Interviewer: A phenylalanine in a loop stands out at this site, beside a helix rich in aliphatic side chains. The target is a DUF3081 domain-containing protein from Thalassotalea, possibly a single domain of it: MKLNKHLLVFNHIISHGEHKDGKYWLENLSAWHDLDGYTCFLGYKDLVMTIYFHNRFNFDYQDKQTLEKFHRIIERYELDAHE

The starting design is a 68-residue minibinder: SEQARQARLRELRNLREILQIAVQIGKVLVRKSEQRGDPQATVQAHKRFLAHSQRELASVERQIAALQ

In silico complex, binder last:
Amino acid sequence: MKLNKHLLVFNHIISHGEHKDGKYWLENLSAWHDLDGYTCFLGYKDLVMTIYFHNRFNFDYQDKQTLEKFHRIIERYELDAHE
Amino acid sequence: SEQARQARLRELRNLREILQIAVQIGKVLVRKSEQRGDPQATVQAHKRFLAHSQRELASVERQIAALQ
């Protein structure tokens, strides 16, 4: 799995989303990063994707259907070409 | 070997793409944080992320150039 699309979606959320409670929120997604400064997170419902650079990542979720929906959301995500 | 060189180039080019996006993310985070008036510790954490991403990108670009 390539992380390019996930990071582009992350950038879109922080660019257009509402900043509240230390996170950026847009539609059904959230995005934040830690203050030690090199880990990014994407949230969808109770799913959290942890993104370590160098093509490393982890998913934390309870329901496999939530993960499958998250994958579809990312794949279908429309990104602005002019940011 | 040529196979090893090409495999390394593919890996570095993928990492370059990821780091280019990380730099974009860092720039947005710094800008938004400054505009919002966030605590200095928060702004500095974003600046560290940006600076680190920029250094890593430059290193990867040098490695690509050395192998081409």

How do they meet?

Designer: The binder's first helix runs along the target's Leu7, Phe10 and Ile14, while its second faces Leu35, Tyr38 and that phenylalanine, Phe53. Every structure and effect here is computed, and none is measured.

Interviewer: The first step puts asparagine in place of the binder's Lys32, which lies against target Ser15 and hydrogen-bonds to its backbone.

Designer: Predicted affinity is about the same. Asn32 bonds instead to the target's Tyr24 and Ile14 backbone, apparently an even exchange.

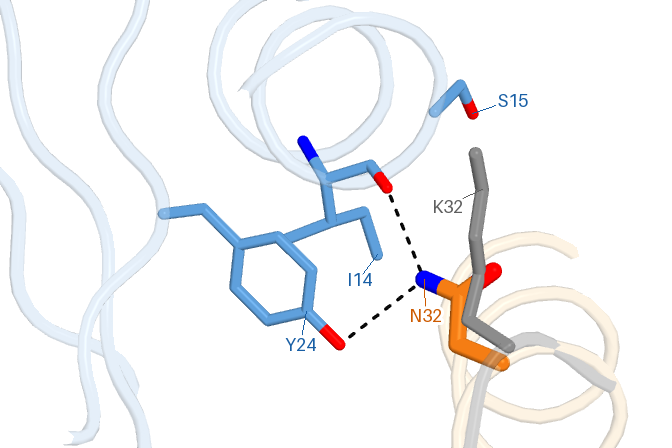
Asparagine (orange) in place of Lys32 (gray), with target Ile14, Ser15 and Tyr24 (blue). In every panel, a dashed line is a polar contact in that particular model; the description keeps to bonds found in a majority of the models.

Interviewer: What about aspartate in place of Asn14, which grazes the target's Lys2, Asn4 and Asn55?

Designer: Predicted affinity hardly moves. Asp14 forms a salt bridge with target Lys2, but water may compete for charges at the rim.

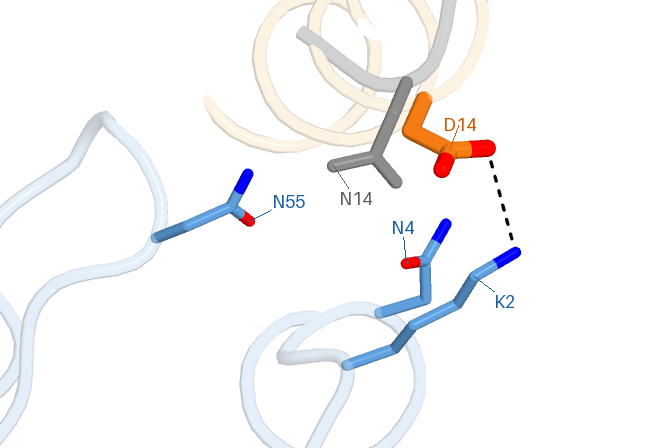
Aspartate in place of Asn14, with target Lys2, Asn4 and Asn55.

Interviewer: Arg36 rests on target His19 and hydrogen-bonds to it and Tyr24. And with histidine in its place?

Designer: There is little change in predicted affinity. His36 still meets target His19, and the binder's His46 gains contact with target Leu35. The lost hydrogen bonds seem dispensable.

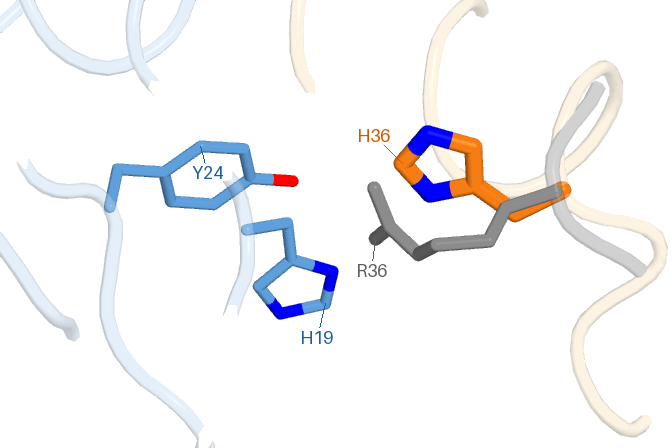
Histidine in place of Arg36, with target His19 and Tyr24.

Interviewer: And tryptophan in place of Arg36, at those same contacts?

Designer: Predicted affinity stays level. Trp36 finds no lasting partner, suggesting that this position contributes little.

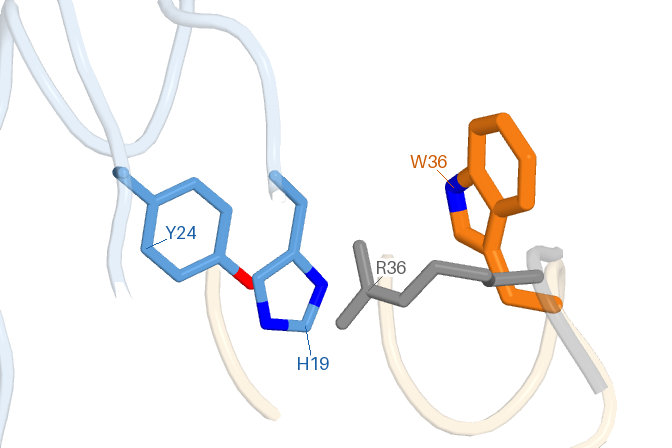
Tryptophan in place of Arg36, with target His19 and Tyr24.

Interviewer: Next is phenylalanine in place of Ile25, which sits against the target's Leu7, Phe10, Asn11 and Ile14.

Designer: Predicted affinity is far lower. Phe25 keeps target Phe10 but otherwise turns to His33, Gly37 and Cys40. The binder's Leu15, Ala22 and Val28 lose their contacts with target His54, Phe53 and Ile14, respectively. The ring probably cannot fit where isoleucine does and shifts the binder, so the starting sequence remains the working design.

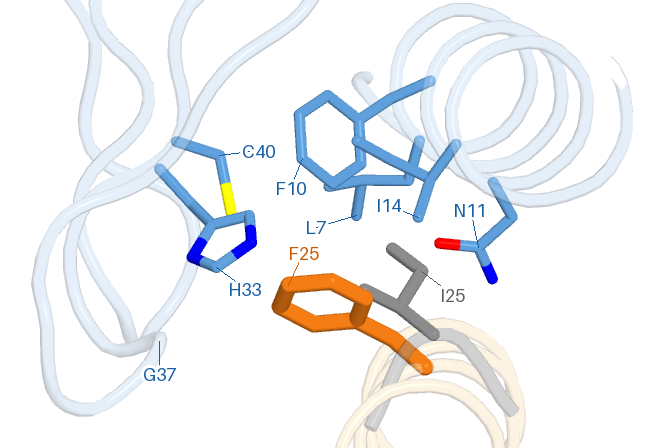
Phenylalanine in place of Ile25, with target Leu7, Phe10, Asn11, Ile14, His33, Gly37 and Cys40.

Interviewer: Leu15 leans on target His54. What does serine in its place do?

Designer: It leaves predicted affinity essentially unchanged. Ser15 makes no steady contact, so this design seems able to spare His54.

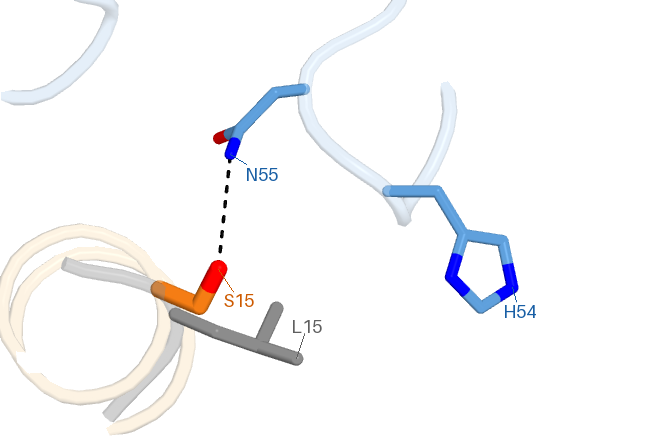
Serine in place of Leu15, with target His54 and Asn55.

Interviewer: How about tyrosine in place of Arg36, the partner of target His19 and Tyr24?

Designer: Predicted affinity is much as before. Tyr36, like tryptophan, fails to settle on the target. Elsewhere, the binder's Ser53 gains a hydrogen bond to target Tyr38.

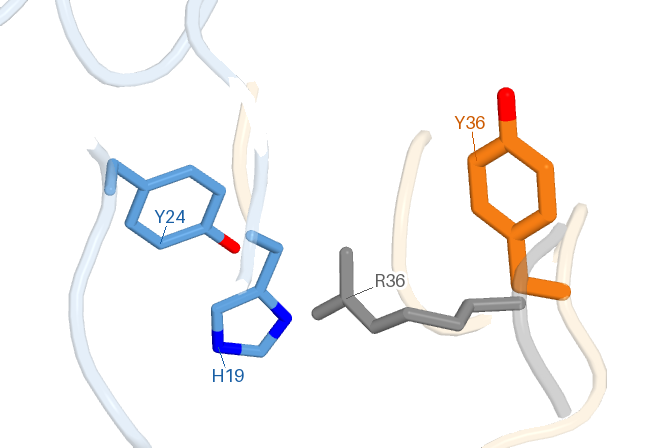
Tyrosine in place of Arg36, with target His19 and Tyr24.

Interviewer: And asparagine in place of Arg36, a shorter polar group facing that pair?

Designer: Again, predicted affinity holds. Asn36 has no stable contact, and the binder's Lys32 loses its bond to the target's Ser15 backbone. This polar edge appears forgiving.

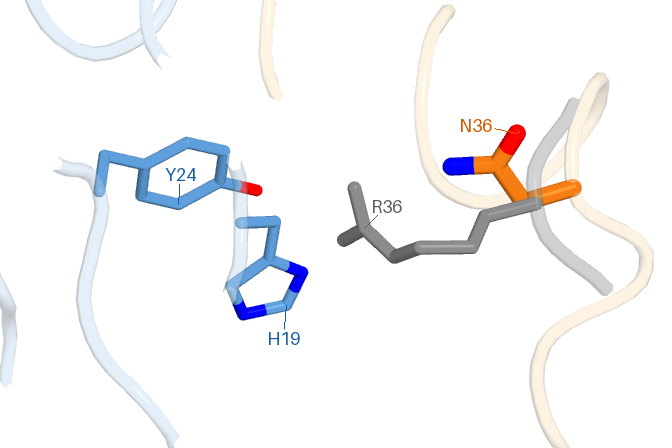
Asparagine in place of Arg36, with target His19 and Tyr24.

Interviewer: Now asparagine in place of Leu15, the neighbor of target His54.

Designer: No real shift in predicted affinity follows. Asn15 only brushes target Asn55, so the leucine again looks optional here.

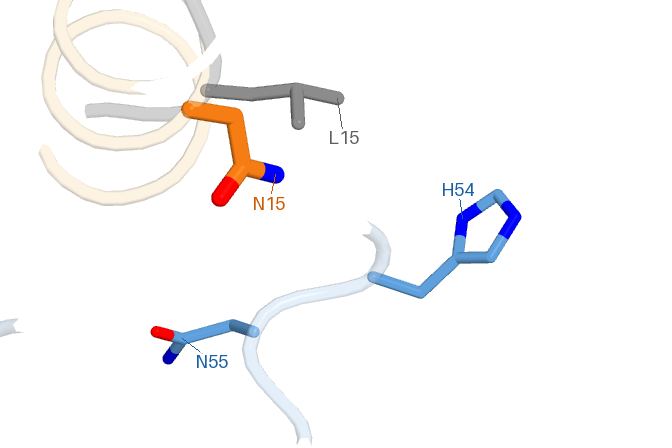
Asparagine in place of Leu15, with target His54 and Asn55.

Interviewer: Ile18 lightly touches the target's Asn4, Leu7, Phe53 and Asn55. What happens with histidine in its place?

Designer: Predicted affinity is comparable. His18 meets target Leu3 and Leu7 and hydrogen-bonds to Asn55. Target Phe53 trades the binder's Ala22 for Leu19, His52 and Ser53. Burying a polar ring may offset the added contact.

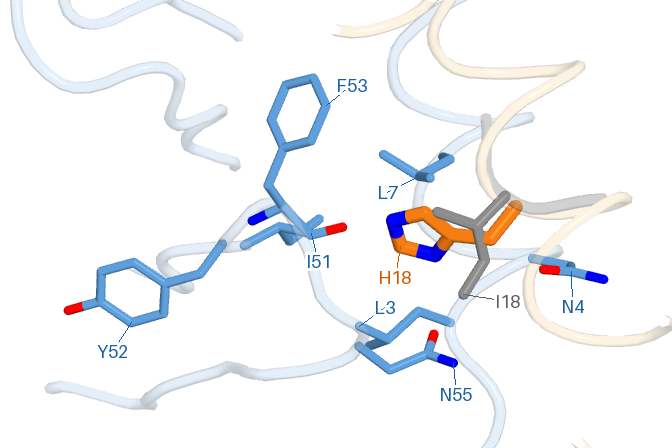
Histidine in place of Ile18, with target Leu3, Asn4, Leu7, Ile51, Tyr52, Phe53 and Asn55.

Interviewer: Then valine in place of Glu17, which hydrogen-bonds to target Asn4.

Designer: Predicted affinity barely changes. Val17 merely skims Asn4, while the binder's Ser53 touches and bonds to target Tyr38. The original bond may be worth little, or be compensated.

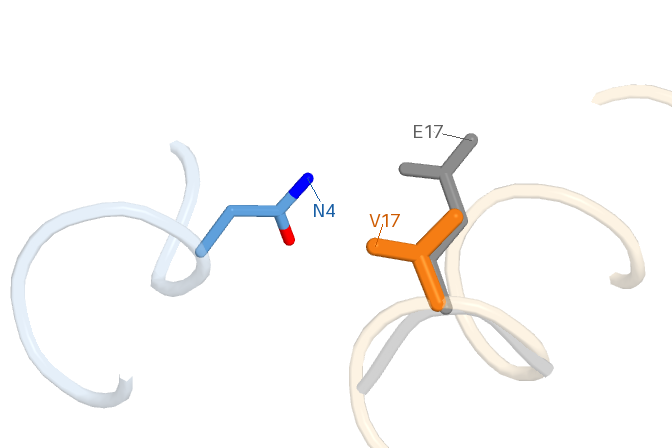
Valine in place of Glu17, with target Asn4.

Interviewer: What of tryptophan in place of Asn14, with its faint contacts to target Lys2, Asn4 and Asn55?

Designer: That leaves predicted affinity about where it was. Trp14 lies against target Lys2 and Asn55 and bonds to Asn4, and the binder's Ile18 reaches target Leu3. Covering this polar rim probably buries little hydrophobic surface.

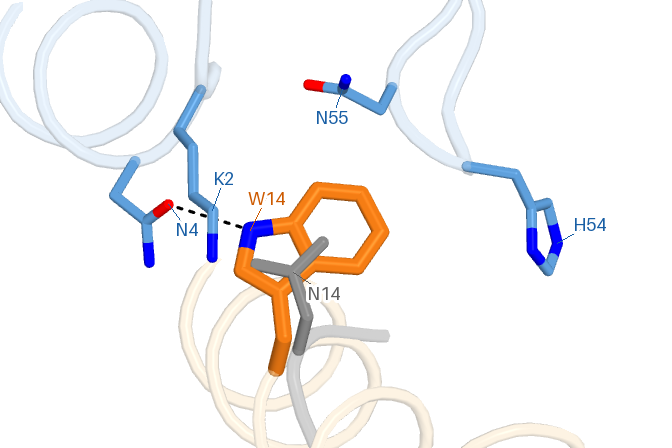
Tryptophan in place of Asn14, with target Lys2, Asn4, His54 and Asn55.

Interviewer: Leu29 contacts the target's Ile14 and His33. How does phenylalanine in its place fare?

Designer: Predicted affinity is higher, and Phe29 enters the working design. It keeps both partners and adds the target's Phe10 and Tyr24. The ring likely fills spare room among aromatic side chains, room that position 25 seems to lack.

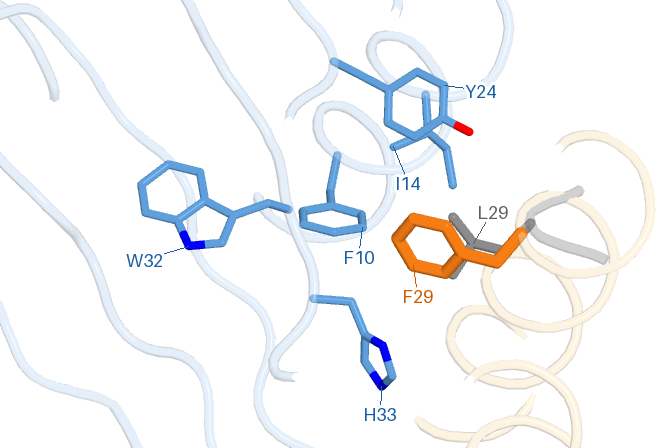
Phenylalanine in place of Leu29, with target Phe10, Ile14, Tyr24, Trp32 and His33.

Interviewer: On the second helix, take alanine in place of Ser53, which has no steady target contact.

Designer: Against the new working design, predicted affinity is similar. The binder's Ala53 and His52 meet target Phe53 as Ala22 leaves it, and Ile18 meets target Asn55. Contact seems mostly redistributed.

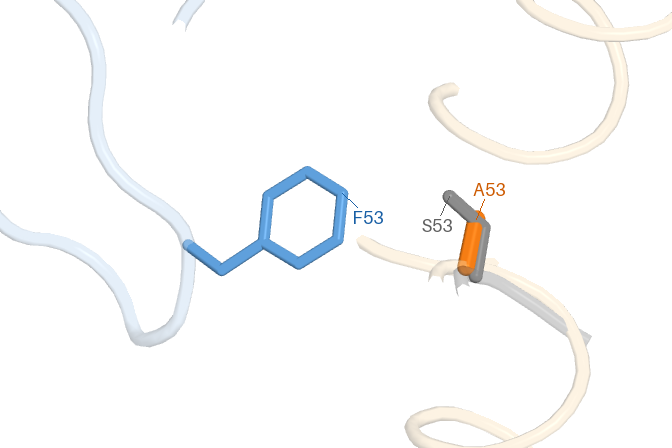
Alanine in place of Ser53, with target Phe53.

Interviewer: Phe49 nestles among the target's His33, Tyr38, Cys40 and Phe53. And with methionine in its place?

Designer: Predicted affinity is lower. Met49 holds none of them steadily, and the binder's Leu15 loses target His54. A flexible chain is probably a poor replacement for a flat ring among these aromatics.

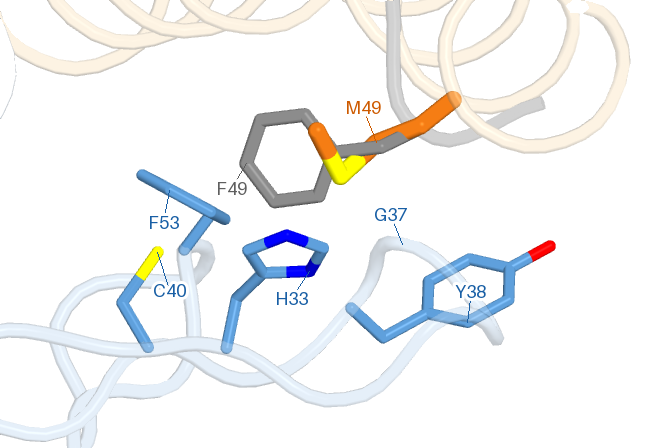
Methionine in place of Phe49, with target His33, Gly37, Tyr38, Cys40 and Phe53.

Interviewer: Next, glutamine in place of Leu15, which touches target His54.

Designer: Here predicted affinity is lower. Gln15 has no lasting contact. Amid other shifts, the binder's Phe29, Ala45 and Phe49 lose target Tyr24, Leu35 and His33, respectively. Serine and asparagine also give up His54, without penalty though before Phe29 is present, so the local contacts don't explain this.

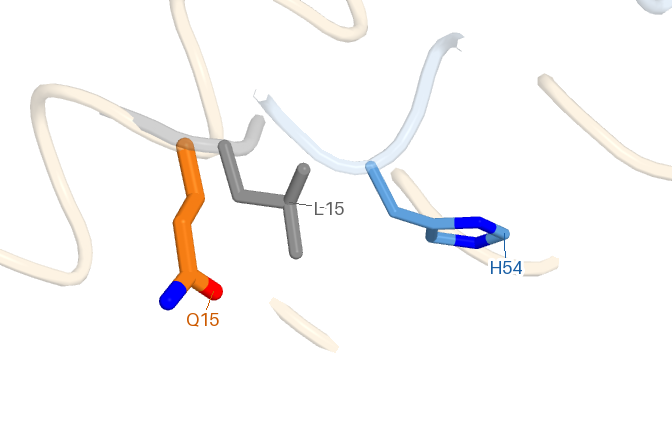
Glutamine in place of Leu15, with target His54.

Interviewer: In the working design, Thr42 rests against target Leu35. What about alanine in its place?

Designer: The result is lower predicted affinity. Ala42 and the binder's Ala45 both lose Leu35, while Ile25 and Phe29 lose target Ile14 and Tyr24. New contacts form at target Asp36 and Gly37. Threonine's extra bulk may help seat the binder against this loop.

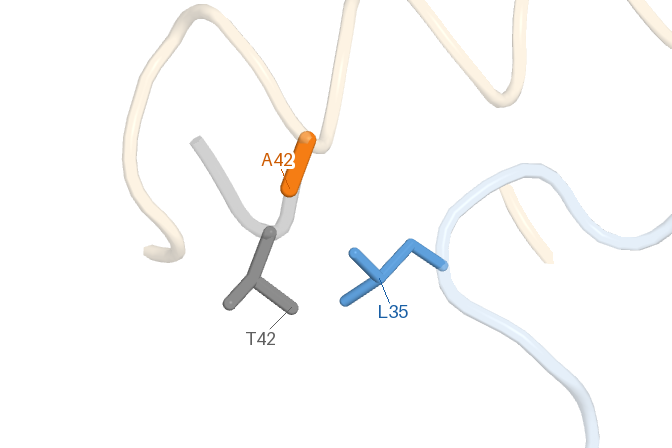
Alanine in place of Thr42, with target Leu35.

Interviewer: And alanine in place of Phe49, the ring among target His33, Tyr38, Cys40 and Phe53?

Designer: Predicted affinity is lower, so Phe49 stays. Ala49 reaches only target Gly37, and the binder's Ala45 and Ile18 slip off target Leu35 and Leu7. Together with methionine, this suggests that the ring's shape matters.

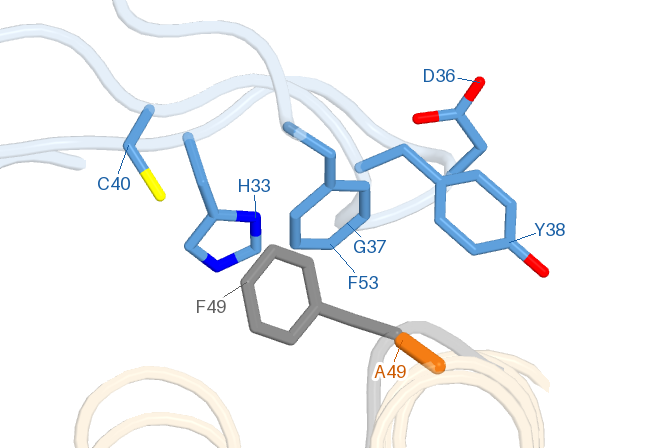
Alanine in place of Phe49, with target His33, Asp36, Gly37, Tyr38, Cys40 and Phe53.

Interviewer: Ala22 touches target Phe53. What comes of tryptophan in its place?

Designer: Predicted affinity is higher, and the substitution is kept. Trp22 contacts the target's Leu7, Cys40, Ile51, Tyr52 and Phe53 and hydrogen-bonds to Asn55. The binder's Leu19 also reaches target Phe53, although Leu15, Ile18 and Ile25 lose target His54, Leu7 and Ile14. The indole probably fills a hydrophobic pocket that alanine leaves empty, with a polar partner for its nitrogen.

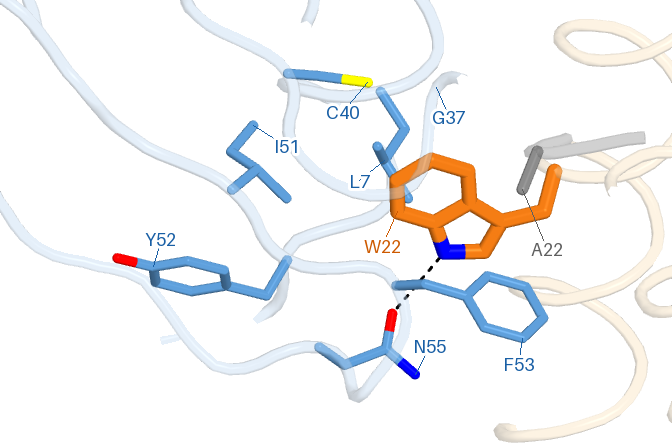
Tryptophan in place of Ala22, with target Leu7, Gly37, Cys40, Ile51, Tyr52, Phe53 and Asn55.

Interviewer: Which design is best overall?

Designer: The one carrying Trp22 and Phe29. Its predicted affinity is far higher than the starting design's, and its interface is modelled with confidence: SEQARQARLRELRNLREILQIWVQIGKVFVRKSEQRGDPQATVQAHKRFLAHSQRELASVERQIAALQ

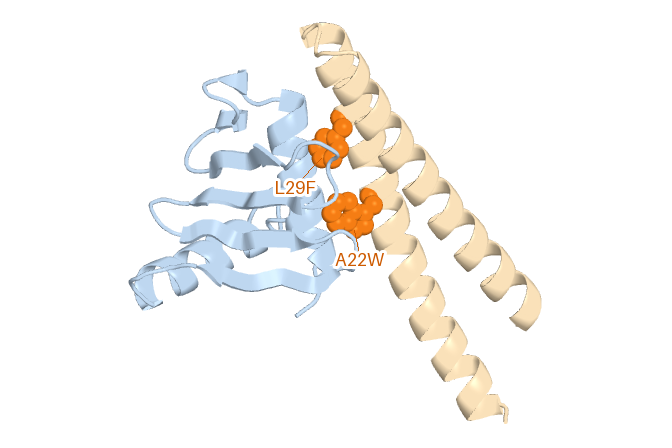
The final complex, with the target pale blue, the binder pale orange and the changed side chains as orange spheres.

Interviewer: So what does this target want from a binder?

Designer: The predictions favor aromatic rings where there is hydrophobic space to fill: Trp22 by the target's Leu7, Ile51 and Phe53, Phe29 by its Phe10, Ile14 and His33, and Phe49 by its Tyr38 and Phe53. Between Trp22 and Phe29, they favor the compact, branched Ile25 against the target's helix. Threonine is preferred to alanine at binder position 42.

They argue against a bulky ring at 25, methionine or alanine at 49 and, for unclear reasons, glutamine at 15. Binder positions 14, 17, 18, 32, 36 and 53 tolerate the substitutions tried, but new hydrogen bonds or a salt bridge there bring no clear gain in predicted affinity.